Target, a P-II family nitrogen regulator from Methylococcus: MKLVTAIISSHKLDEAREALLDIGATGLTVSRILGDGFERHGPRTDDCLLKLEILAAERLADTVVASIIGILGTEAADDARILVFEPEQAVRIRTLEIGDEAIG

Starting design, a 93-residue minibinder: DEEEDEEFEELADEIVEAAEEEVERVIRAAPLSDEEKKERIERFERFIRALSDAFLRQMREADEDGSEDLDDIVEWFQEDLSNASDAFLRRLQ

The two are predicted to dock like this:
């Protein structure tokens, strides 16, 4: 099991969701990246950043990363980063299941 | 070893070649504008390069560790490429 994280521009979200869904990645969480807590007067920040978190099966993780790279392109902001983590344990809070979704 | 790295790169190129030709052929034939065709081809090419880079890293690590998993890594790459290519084609509207 891998956790794949990426920071993308908000206008890329729909493409990312479609691409991830097509390759079978279903554990997608999206969070908005907010500023430093001080509202600033200046150019608009309509292109806000989103944090994607994808919990994926071990073998699917590389395909998830490749899909994100394909969407971002070389014209994307240089701040785009993809991190891949190996969680030591994942537990579903509602059922306390670990691993498979076996429902008795 | 540079010679083994080149062999892995040639293998990756051989595996992706047929998929690239097929996907790009279908995109070029699709009822899309020239700009949309270009964007989808570029997206697929970036995906292929990234997936190939991941494959090469896995191959090099397994080879350096003396792992017996090389054949499995190749089969997984071929399967993932095939599944992703099919999904990419389904998104052609």
């Amino acid at each position: 099991m891998k956790l794949v994280t990426a920071i993308i521009s908000s206008h890329k979200l729909d493409e990312a969701r479609e691409a991830l869904l097509d390759i079978g990645a279903t554990g997608l969480t999206v969070s908005r990246i907010l500023g430093d807590g001080f509202e600033r007067h200046g150019p608009r920040t309509d292109d806000c950043l989103l944090k994607l978190e994808i919990l994926a099966a071990e073998r699917l993780a590389d395909t998830v990363v490749a899909s994100i790279i394909g969407i971002l392109g070389t014209e994307a902001a240089d701040d785009a980063r993809i991190l891949v983590f190996e969680p030591e344990q994942a537990v579903r809070i509602r059922t306390l299941e670990i691993g498979d979704e076996a429902i008795g | 070893d540079e010679e083994e790295d080149e062999e892995f790169e040639e293998l990756a190129d051989e595996i992706v070649e047929a998929a690239e030709e097929e996907v790009e052929r279908v995109i070029r034939a699709a009822p899309l504008s020239d700009e949309e065709k270009k964007e989808r081809i570029e997206r697929f090419e970036r995906f292929i390069r990234a997936l190939s880079d991941a494959f090469l890293r896995q191959m090099r690590e397994a080879d350096e560790d003396g792992s017996e998993d090389l054949d499995d890594i190749v089969e997984w790459f071929q399967e993932d490429l095939s599944n992703a290519s099919d999904a990419f084609l389904r998104r052609l509207q």

The site was mostly helical. On one side lay the target's acidic E15, E18 and D22, with A19 and I23 among them. On the other, a helical stretch ran from R59 and D62 through T63, A66, S67, I69, G70 and I71 into a loop at G73 and T74. The binder faced it with its second and third helices. Nothing was tested at the bench: all structures and effects on binding were computed. Each mutant was built from the best design so far, called the parent, and compared with it.

In the model, the first mutant, E6A with S52V, appeared to compromise binding severely. Neither binder residue, E6 in helix 1 or S52 in helix 2, had kept steady contact with the target, yet the mutant could not be placed with confidence. The contacts did not explain this loss.

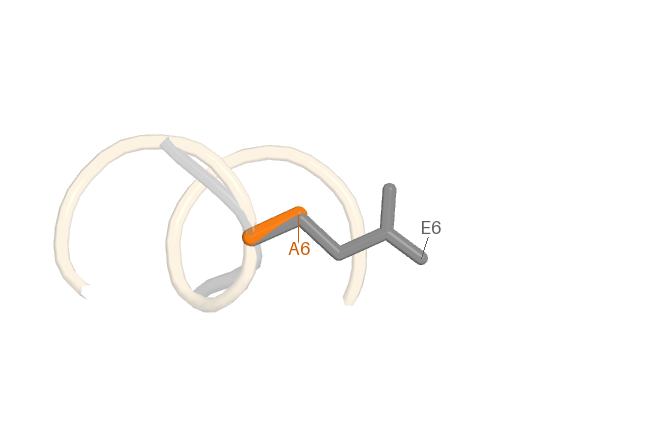
E6A overlaid on the parent's pose, with the old side chain gray, the new one orange and no target residue (blue in these close-ups) near enough to draw. Throughout, dashed lines are the polar contacts of just the one model drawn; the text counts only contacts that most of the models share.

Next came R43L with D80S; relative to the parent, predicted binding deteriorated sharply. The binder's R43, in helix 2, had formed a salt bridge with the target's E15 and rested on G70, while D80, in helix 3, had paired with the target's R59. Both swaps removed a complementary charge, and no reliable pose remained, though either could have been responsible.

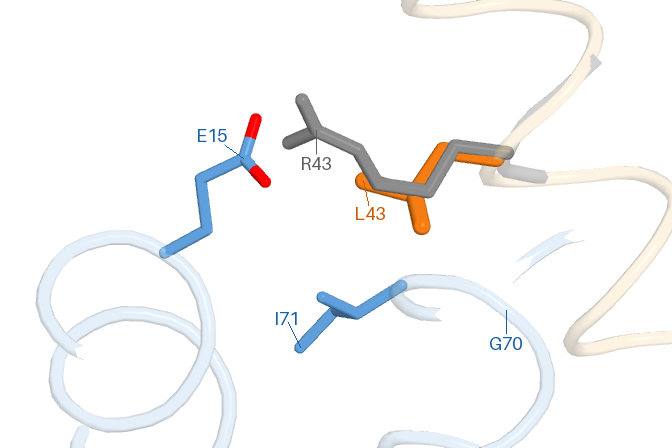
R43L overlaid on the parent's pose, beside target E15, G70 and I71.

R46E and A87L together produced far looser predicted binding. From helix 2, R46 had hydrogen-bonded to the backbone of the target's G70 and lain against G70 and G73. Glutamate cannot donate such a bond. In helix 3, leucine added bulk where A87 already met the target's D22. Either change might explain why the model found no convincing arrangement.

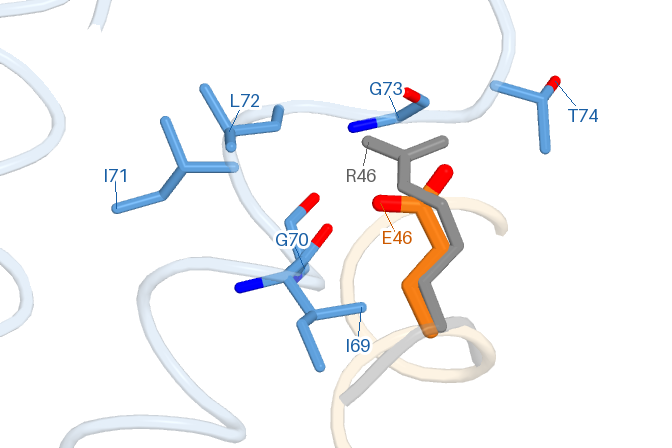
R46E overlaid on the parent's pose, with target residues I69 through T74.

R46N with F47Y appeared to weaken modelled binding greatly, leaving the pose uncertain. Asparagine can donate a hydrogen bond but may have been too short to reach the target's G70. The binder's neighboring F47 had covered the target's T63, A66 and S67, and tyrosine added a hydroxyl, which is costly to bury without a partner.

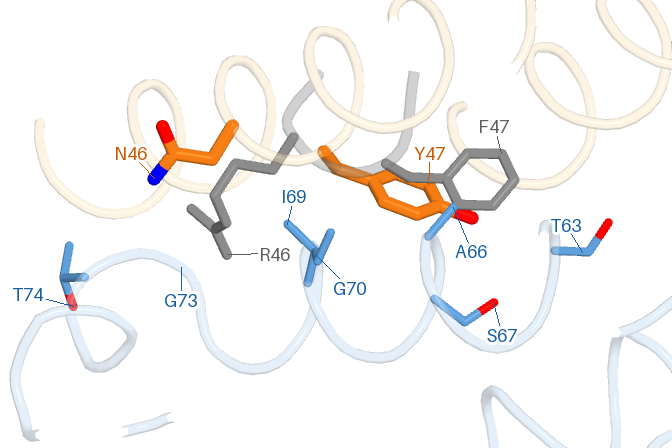
F47Y and R46N near target T63, A66, S67 and G70.

For A87N with R91H, predicted binding fell far below the parent's, with no dependable pose. Both positions lay in helix 3 opposite the target's D22. R91 had formed a salt bridge with that aspartate and leaned on the target's E18. Histidine, shorter and mostly uncharged, was probably a poor substitute, while asparagine may have crowded the spot that A87 had filled.

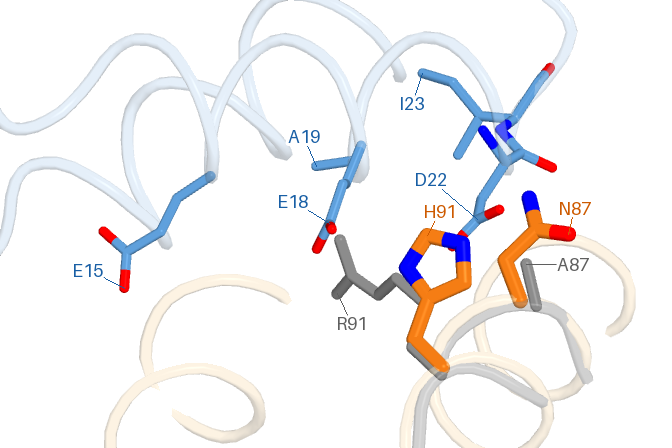
R91H and A87N overlaid on the parent's pose, facing target E18, A19 and D22.

Compared with the parent, L51Y with R91N gave much looser computed binding and no settled placement. The binder's L51, in helix 2, had sat against the target's A66, where a large ring with a polar tip may not have fitted. Asparagine at binder position 91 also gave up the charge that had paired with the target's D22.

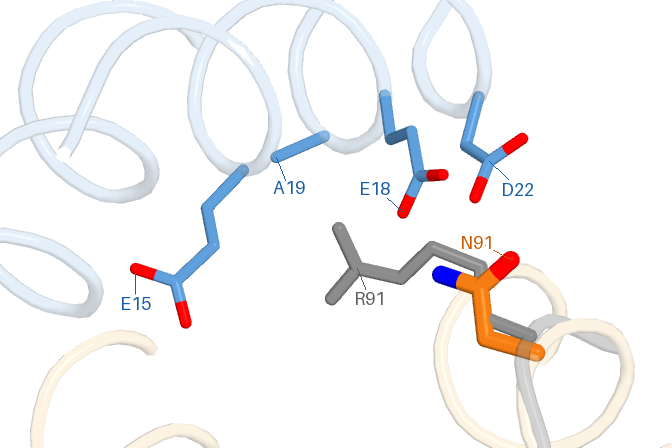
R91N overlaid on the parent's pose, opposite target E15, E18, A19 and D22.

According to the model, R46K with R91N badly compromised binding, and the pose was again unresolved. Lysine kept the charge of the binder's R46 but lacked the flat guanidinium group that suits bonding to a backbone like that of the target's G70. Since R91N was present too, this mutant could not show whether lysine alone was tolerable.

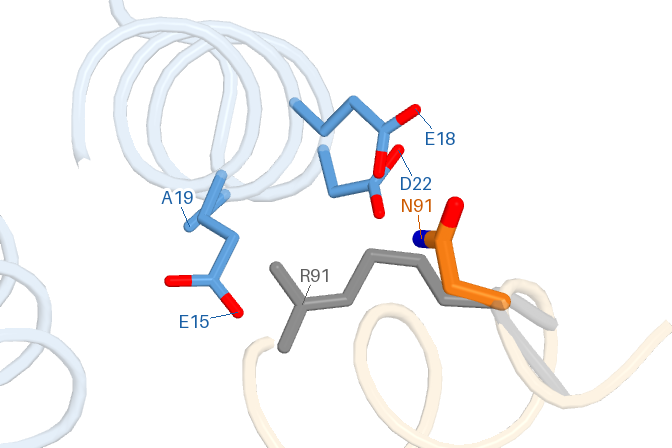
R91N overlaid on the parent's pose, near target E18 and D22.

With M59I and W76Y, predicted binding improved, and this mutant became the parent. Binder position 59, in helix 2, had no lasting target contact as either methionine or isoleucine. In helix 3, Y76 lay against the target's R59, as W76 had. Both rings make good surfaces for an arginine, so these similar contacts left the source of the gain unclear.

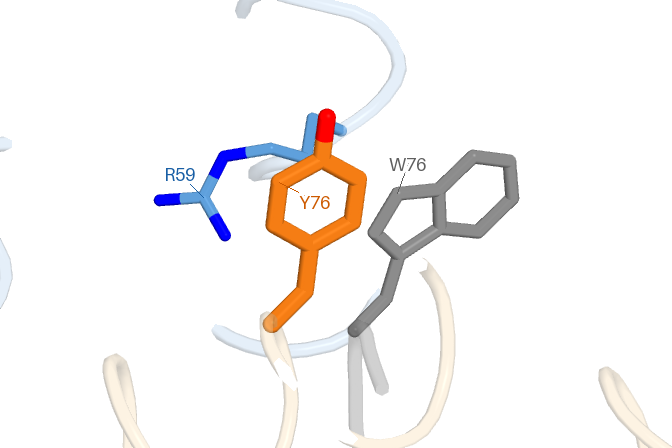
W76Y beside the target's R59.

R43Y and D80K produced far looser predicted binding than the new parent, with no trustworthy pose. There, the binder's R43 had paired with the target's E15 and touched I71, and D80 had both paired with the target's R59 and hydrogen-bonded to T63. Tyrosine gave up a charge, while lysine reversed one beside the target's arginine. Repulsion was a plausible cause, though it was not isolated.

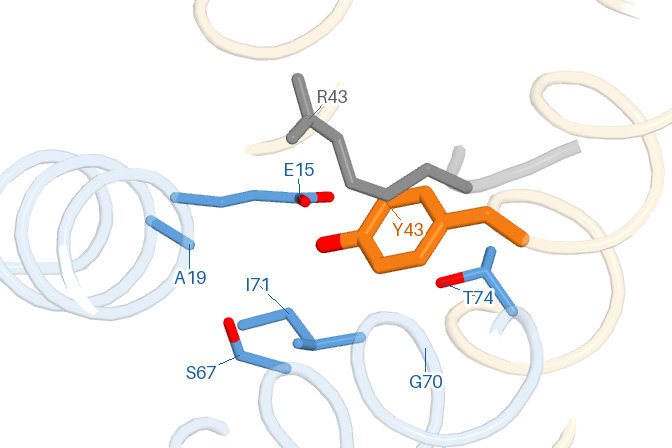
R43Y among target E15, A19, S67, G70, I71 and T74.

F47Y with L51I appeared to cost a great deal of binding in the model, which could not settle on a pose. These binder residues, a helical turn apart, had shared the target's T63 and A66, with F47 also reaching S67. An added hydroxyl and a shifted branch point are small changes, so the result suggested a closely fitted patch. Both mutants carrying F47Y had now fared poorly, each with a different companion swap.

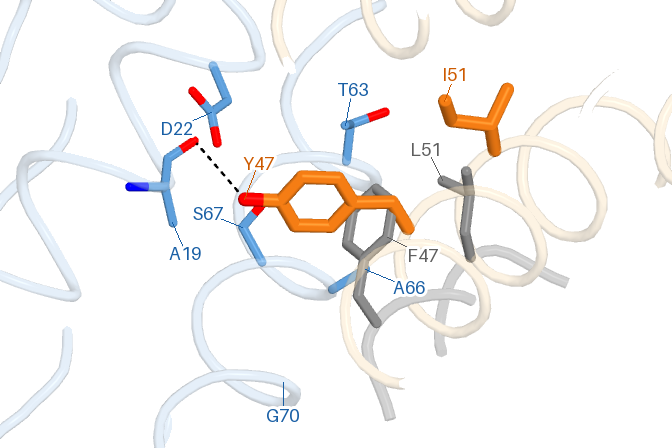
F47Y and L51I with target A19, D22, T63, A66, S67 and G70.

Then came A54V with A84I; predicted binding dropped steeply, and no clear pose emerged. In helix 2, A54 had nestled against the target's D62, and in helix 3, A84 had only grazed the target's D22 and I23. Branched side chains take more room and favor helices less than alanine does, so they may have held the two proteins apart.

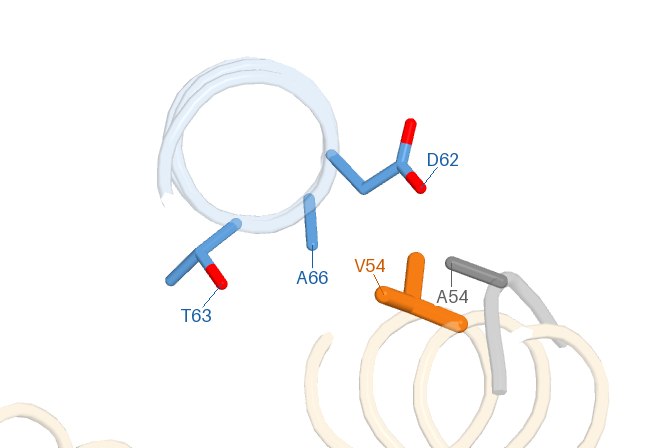
A54V near target D62, T63 and A66.

R43E and F47L yielded looser predicted binding, and the binder shifted on the target. E43 had lost the salt bridge to the target's E15 and sat near the like-charged E18. L47 touched the target's D22 instead of T63, A66 and S67. The binder's R46 left G70 and G73 to pair with the target's E15, while binder A54 met target T63 and binder R57 met target D62. These new contacts apparently did not repay the lost ones.

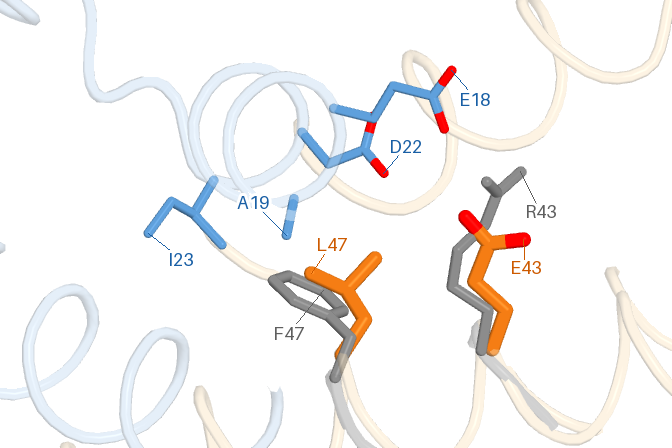
F47L and R43E, with the old binder overlaid on the new pose, near target E18, A19, D22 and I23.

In the computation, R46S with F88H appeared to undermine binding heavily, leaving no credible pose. Serine was probably too short to replace the binder's R46 against the target's G70 and G73. F88, in helix 3, had only brushed the target's D22. Every mutant that replaced R46 had lost ground, although each carried a second swap.

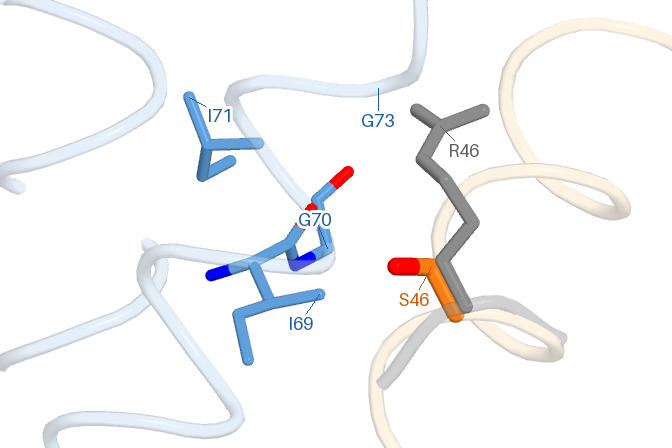
R46S overlaid on the parent's pose, near target I69, G70, I71 and G73.

For Y76F with N83F, predicted binding deteriorated greatly, and the placement became unreliable. Position 76 kept a ring that could face the target's R59 but lost the polar group that both tryptophan and tyrosine had offered. N83, also in helix 3, had been in only faint contact with the target's D22, and a rigid, greasy ring may have suited that acidic edge poorly.

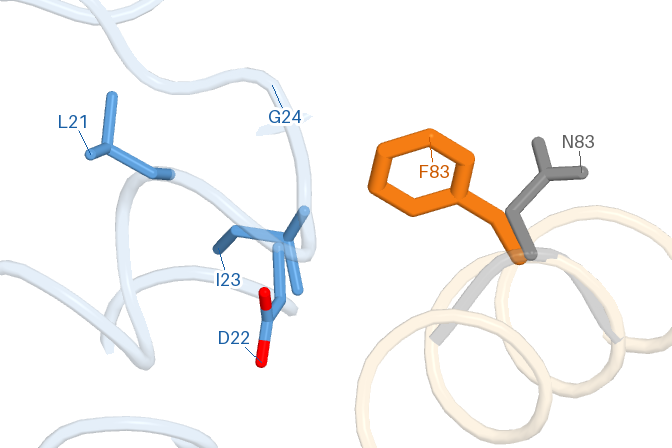
N83F overlaid on the parent's pose, beside target L21, D22, I23 and G24.

A50S and A87I, set against the parent, produced much looser modelled binding and no firm pose. The binder's A50, in helix 2, had tucked against the target's A66 and I69, a nonpolar spot with little to offer a serine hydroxyl. Isoleucine at binder position 87, like leucine and asparagine before it, may have been too large beside the target's D22.

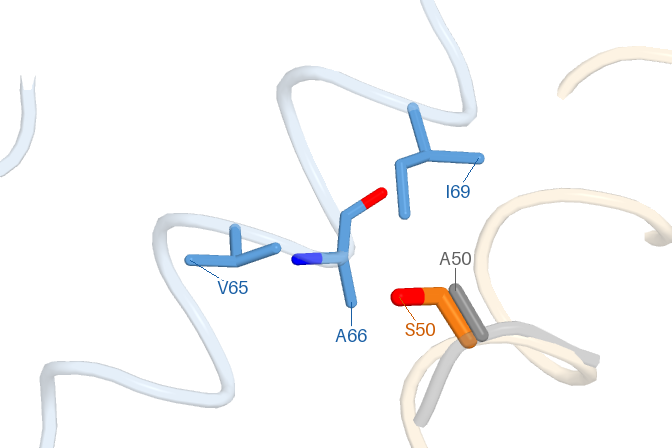
A50S overlaid on the parent's pose, with target V65, A66 and I69.

R43F with Q58R appeared to boost predicted binding, and both swaps were carried forward. The binder's F43 gave up the salt bridge to the target's E15 but spread over A19, G70 and I71, a largely nonpolar patch that plausibly suited a flat ring. In helix 2, R58 only skimmed the target's R59 and D62, whereas Q58 had hydrogen-bonded to D62.

The E15 salt bridge from position 43 was therefore dispensable in this setting. The earlier losses with leucine and tyrosine there could have reflected their shape, the tyrosine hydroxyl, or the accompanying swaps of the binder's D80.

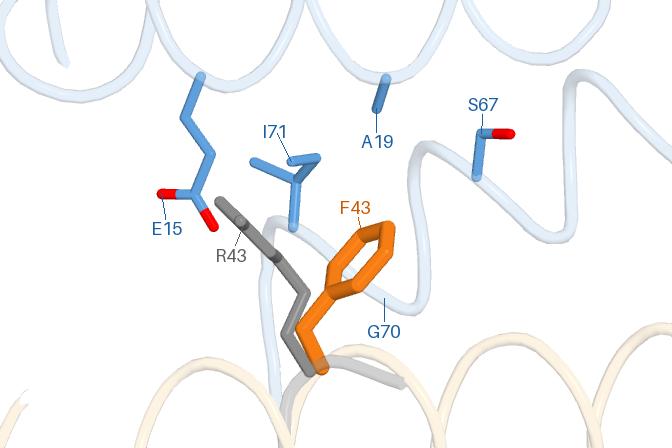
R43F among target E15, A19, S67, G70 and I71.

With E39R and N83K, predicted binding improved on the parent's, making this the new parent. E39, in helix 2, had made no steady contact, but R39 formed a salt bridge with the target's E15, restoring a pairing once supplied by R43. K83, formerly an asparagine just reaching the target's D22, lay near the like-charged target R59. Salt bridges from binder R57 to target D62 and from binder E79 to target R59 were lost. The new E15 pairing was the likeliest benefit, though the swaps were not tried separately.

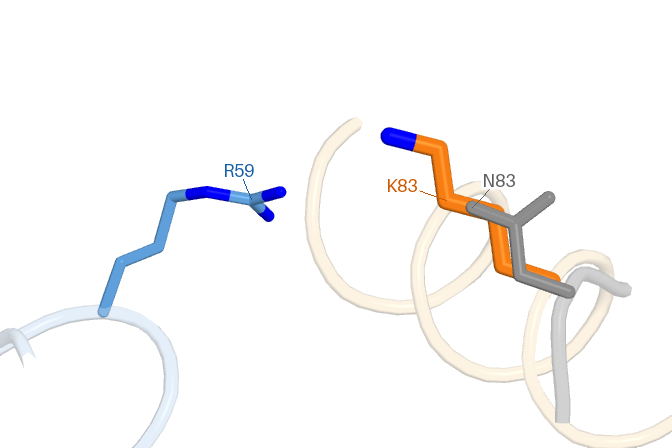
N83K near the target's R59.

F47N and A50V produced far looser computed binding, with no well-defined pose. In the parent, F47 had spanned the target's I23, T63, A66 and S67, a surface that a small polar asparagine could hardly cover. Valine may have overfilled the space that the binder's A50 had occupied against the target's A66 and I69.

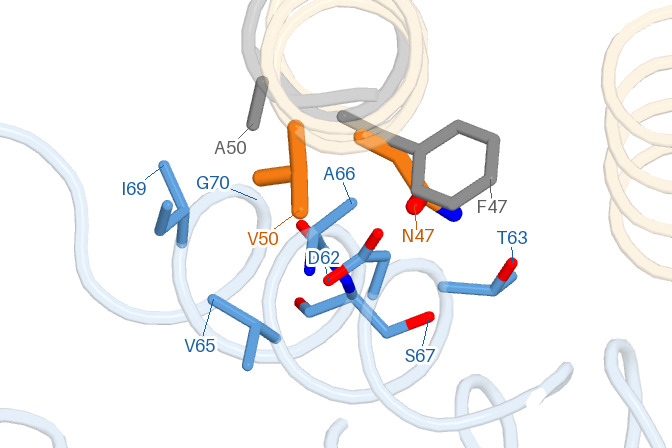
F47N and A50V overlaid on the parent's pose, near target T63, A66, S67 and I69.

By the model's estimate, E7L with F88Q boosted binding, and both swaps were kept. Binder position 7, in helix 1, had no steady target contact before or after, and Q88 only grazed the target's D22, as F88 had. Elsewhere, the binder's R39 settled against the target's E15, its E79 regained the salt bridge to target R59, and its D80 gained a hydrogen bond to target T63. The swaps' own contacts did not explain the gain, which may have been indirect.

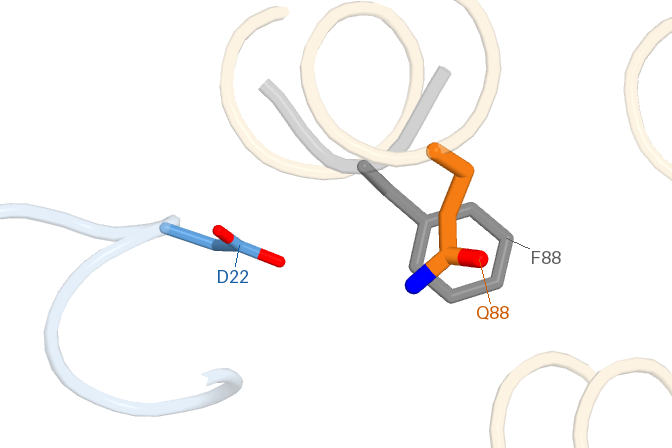
F88Q beside the target's D22.

That mutant was the best design overall. It carried E7L, E39R, R43F, Q58R, M59I, W76Y, N83K and F88Q, and was predicted to bind far better than the starting design, with a confidently modelled interface.

Final design: DEEEDELFEELADEIVEAAEEEVERVIRAAPLSDEEKKRRIEFFERFIRALSDAFLRRIREADEDGSEDLDDIVEYFQEDLSKASDAQLRRLQ

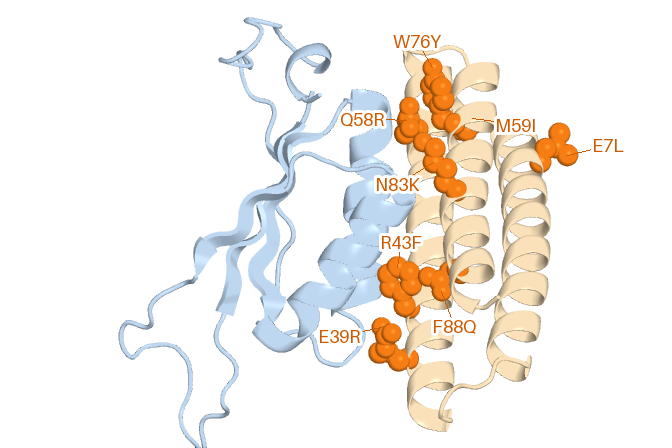
The whole final complex, with the target pale blue, the binder pale orange and the side chains that differ from the start as orange spheres.

For this target, the predictions favored a closely fitted nonpolar center on the binder's helix 2. F43 covered the target's A19, G70 and I71, F47 spanned I23, T63, A66 and S67, and L51 met T63 and A66. Alanine was favored where the proteins came close: at binder position 50 against the target's A66 and I69, at 54 against D62, and at 87 against D22.

Around that center, they favored long or charged side chains matched to the target. The binder's R46 bonded to the backbone of G70, while its R39 paired with the target's E15, R57 with D62, and R91 with E18 and D22. The target's R59 was met by the binder's acidic E79 and D80 and the ring of Y76.

The predictions argued against replacing the binder's R46, F47, L51 or R91, enlarging its interface alanines, removing or reversing the charge at 80, or putting an acid at 43. Because every mutant carried two swaps, these preferences were inferred from pairs, and none was established for a single position alone.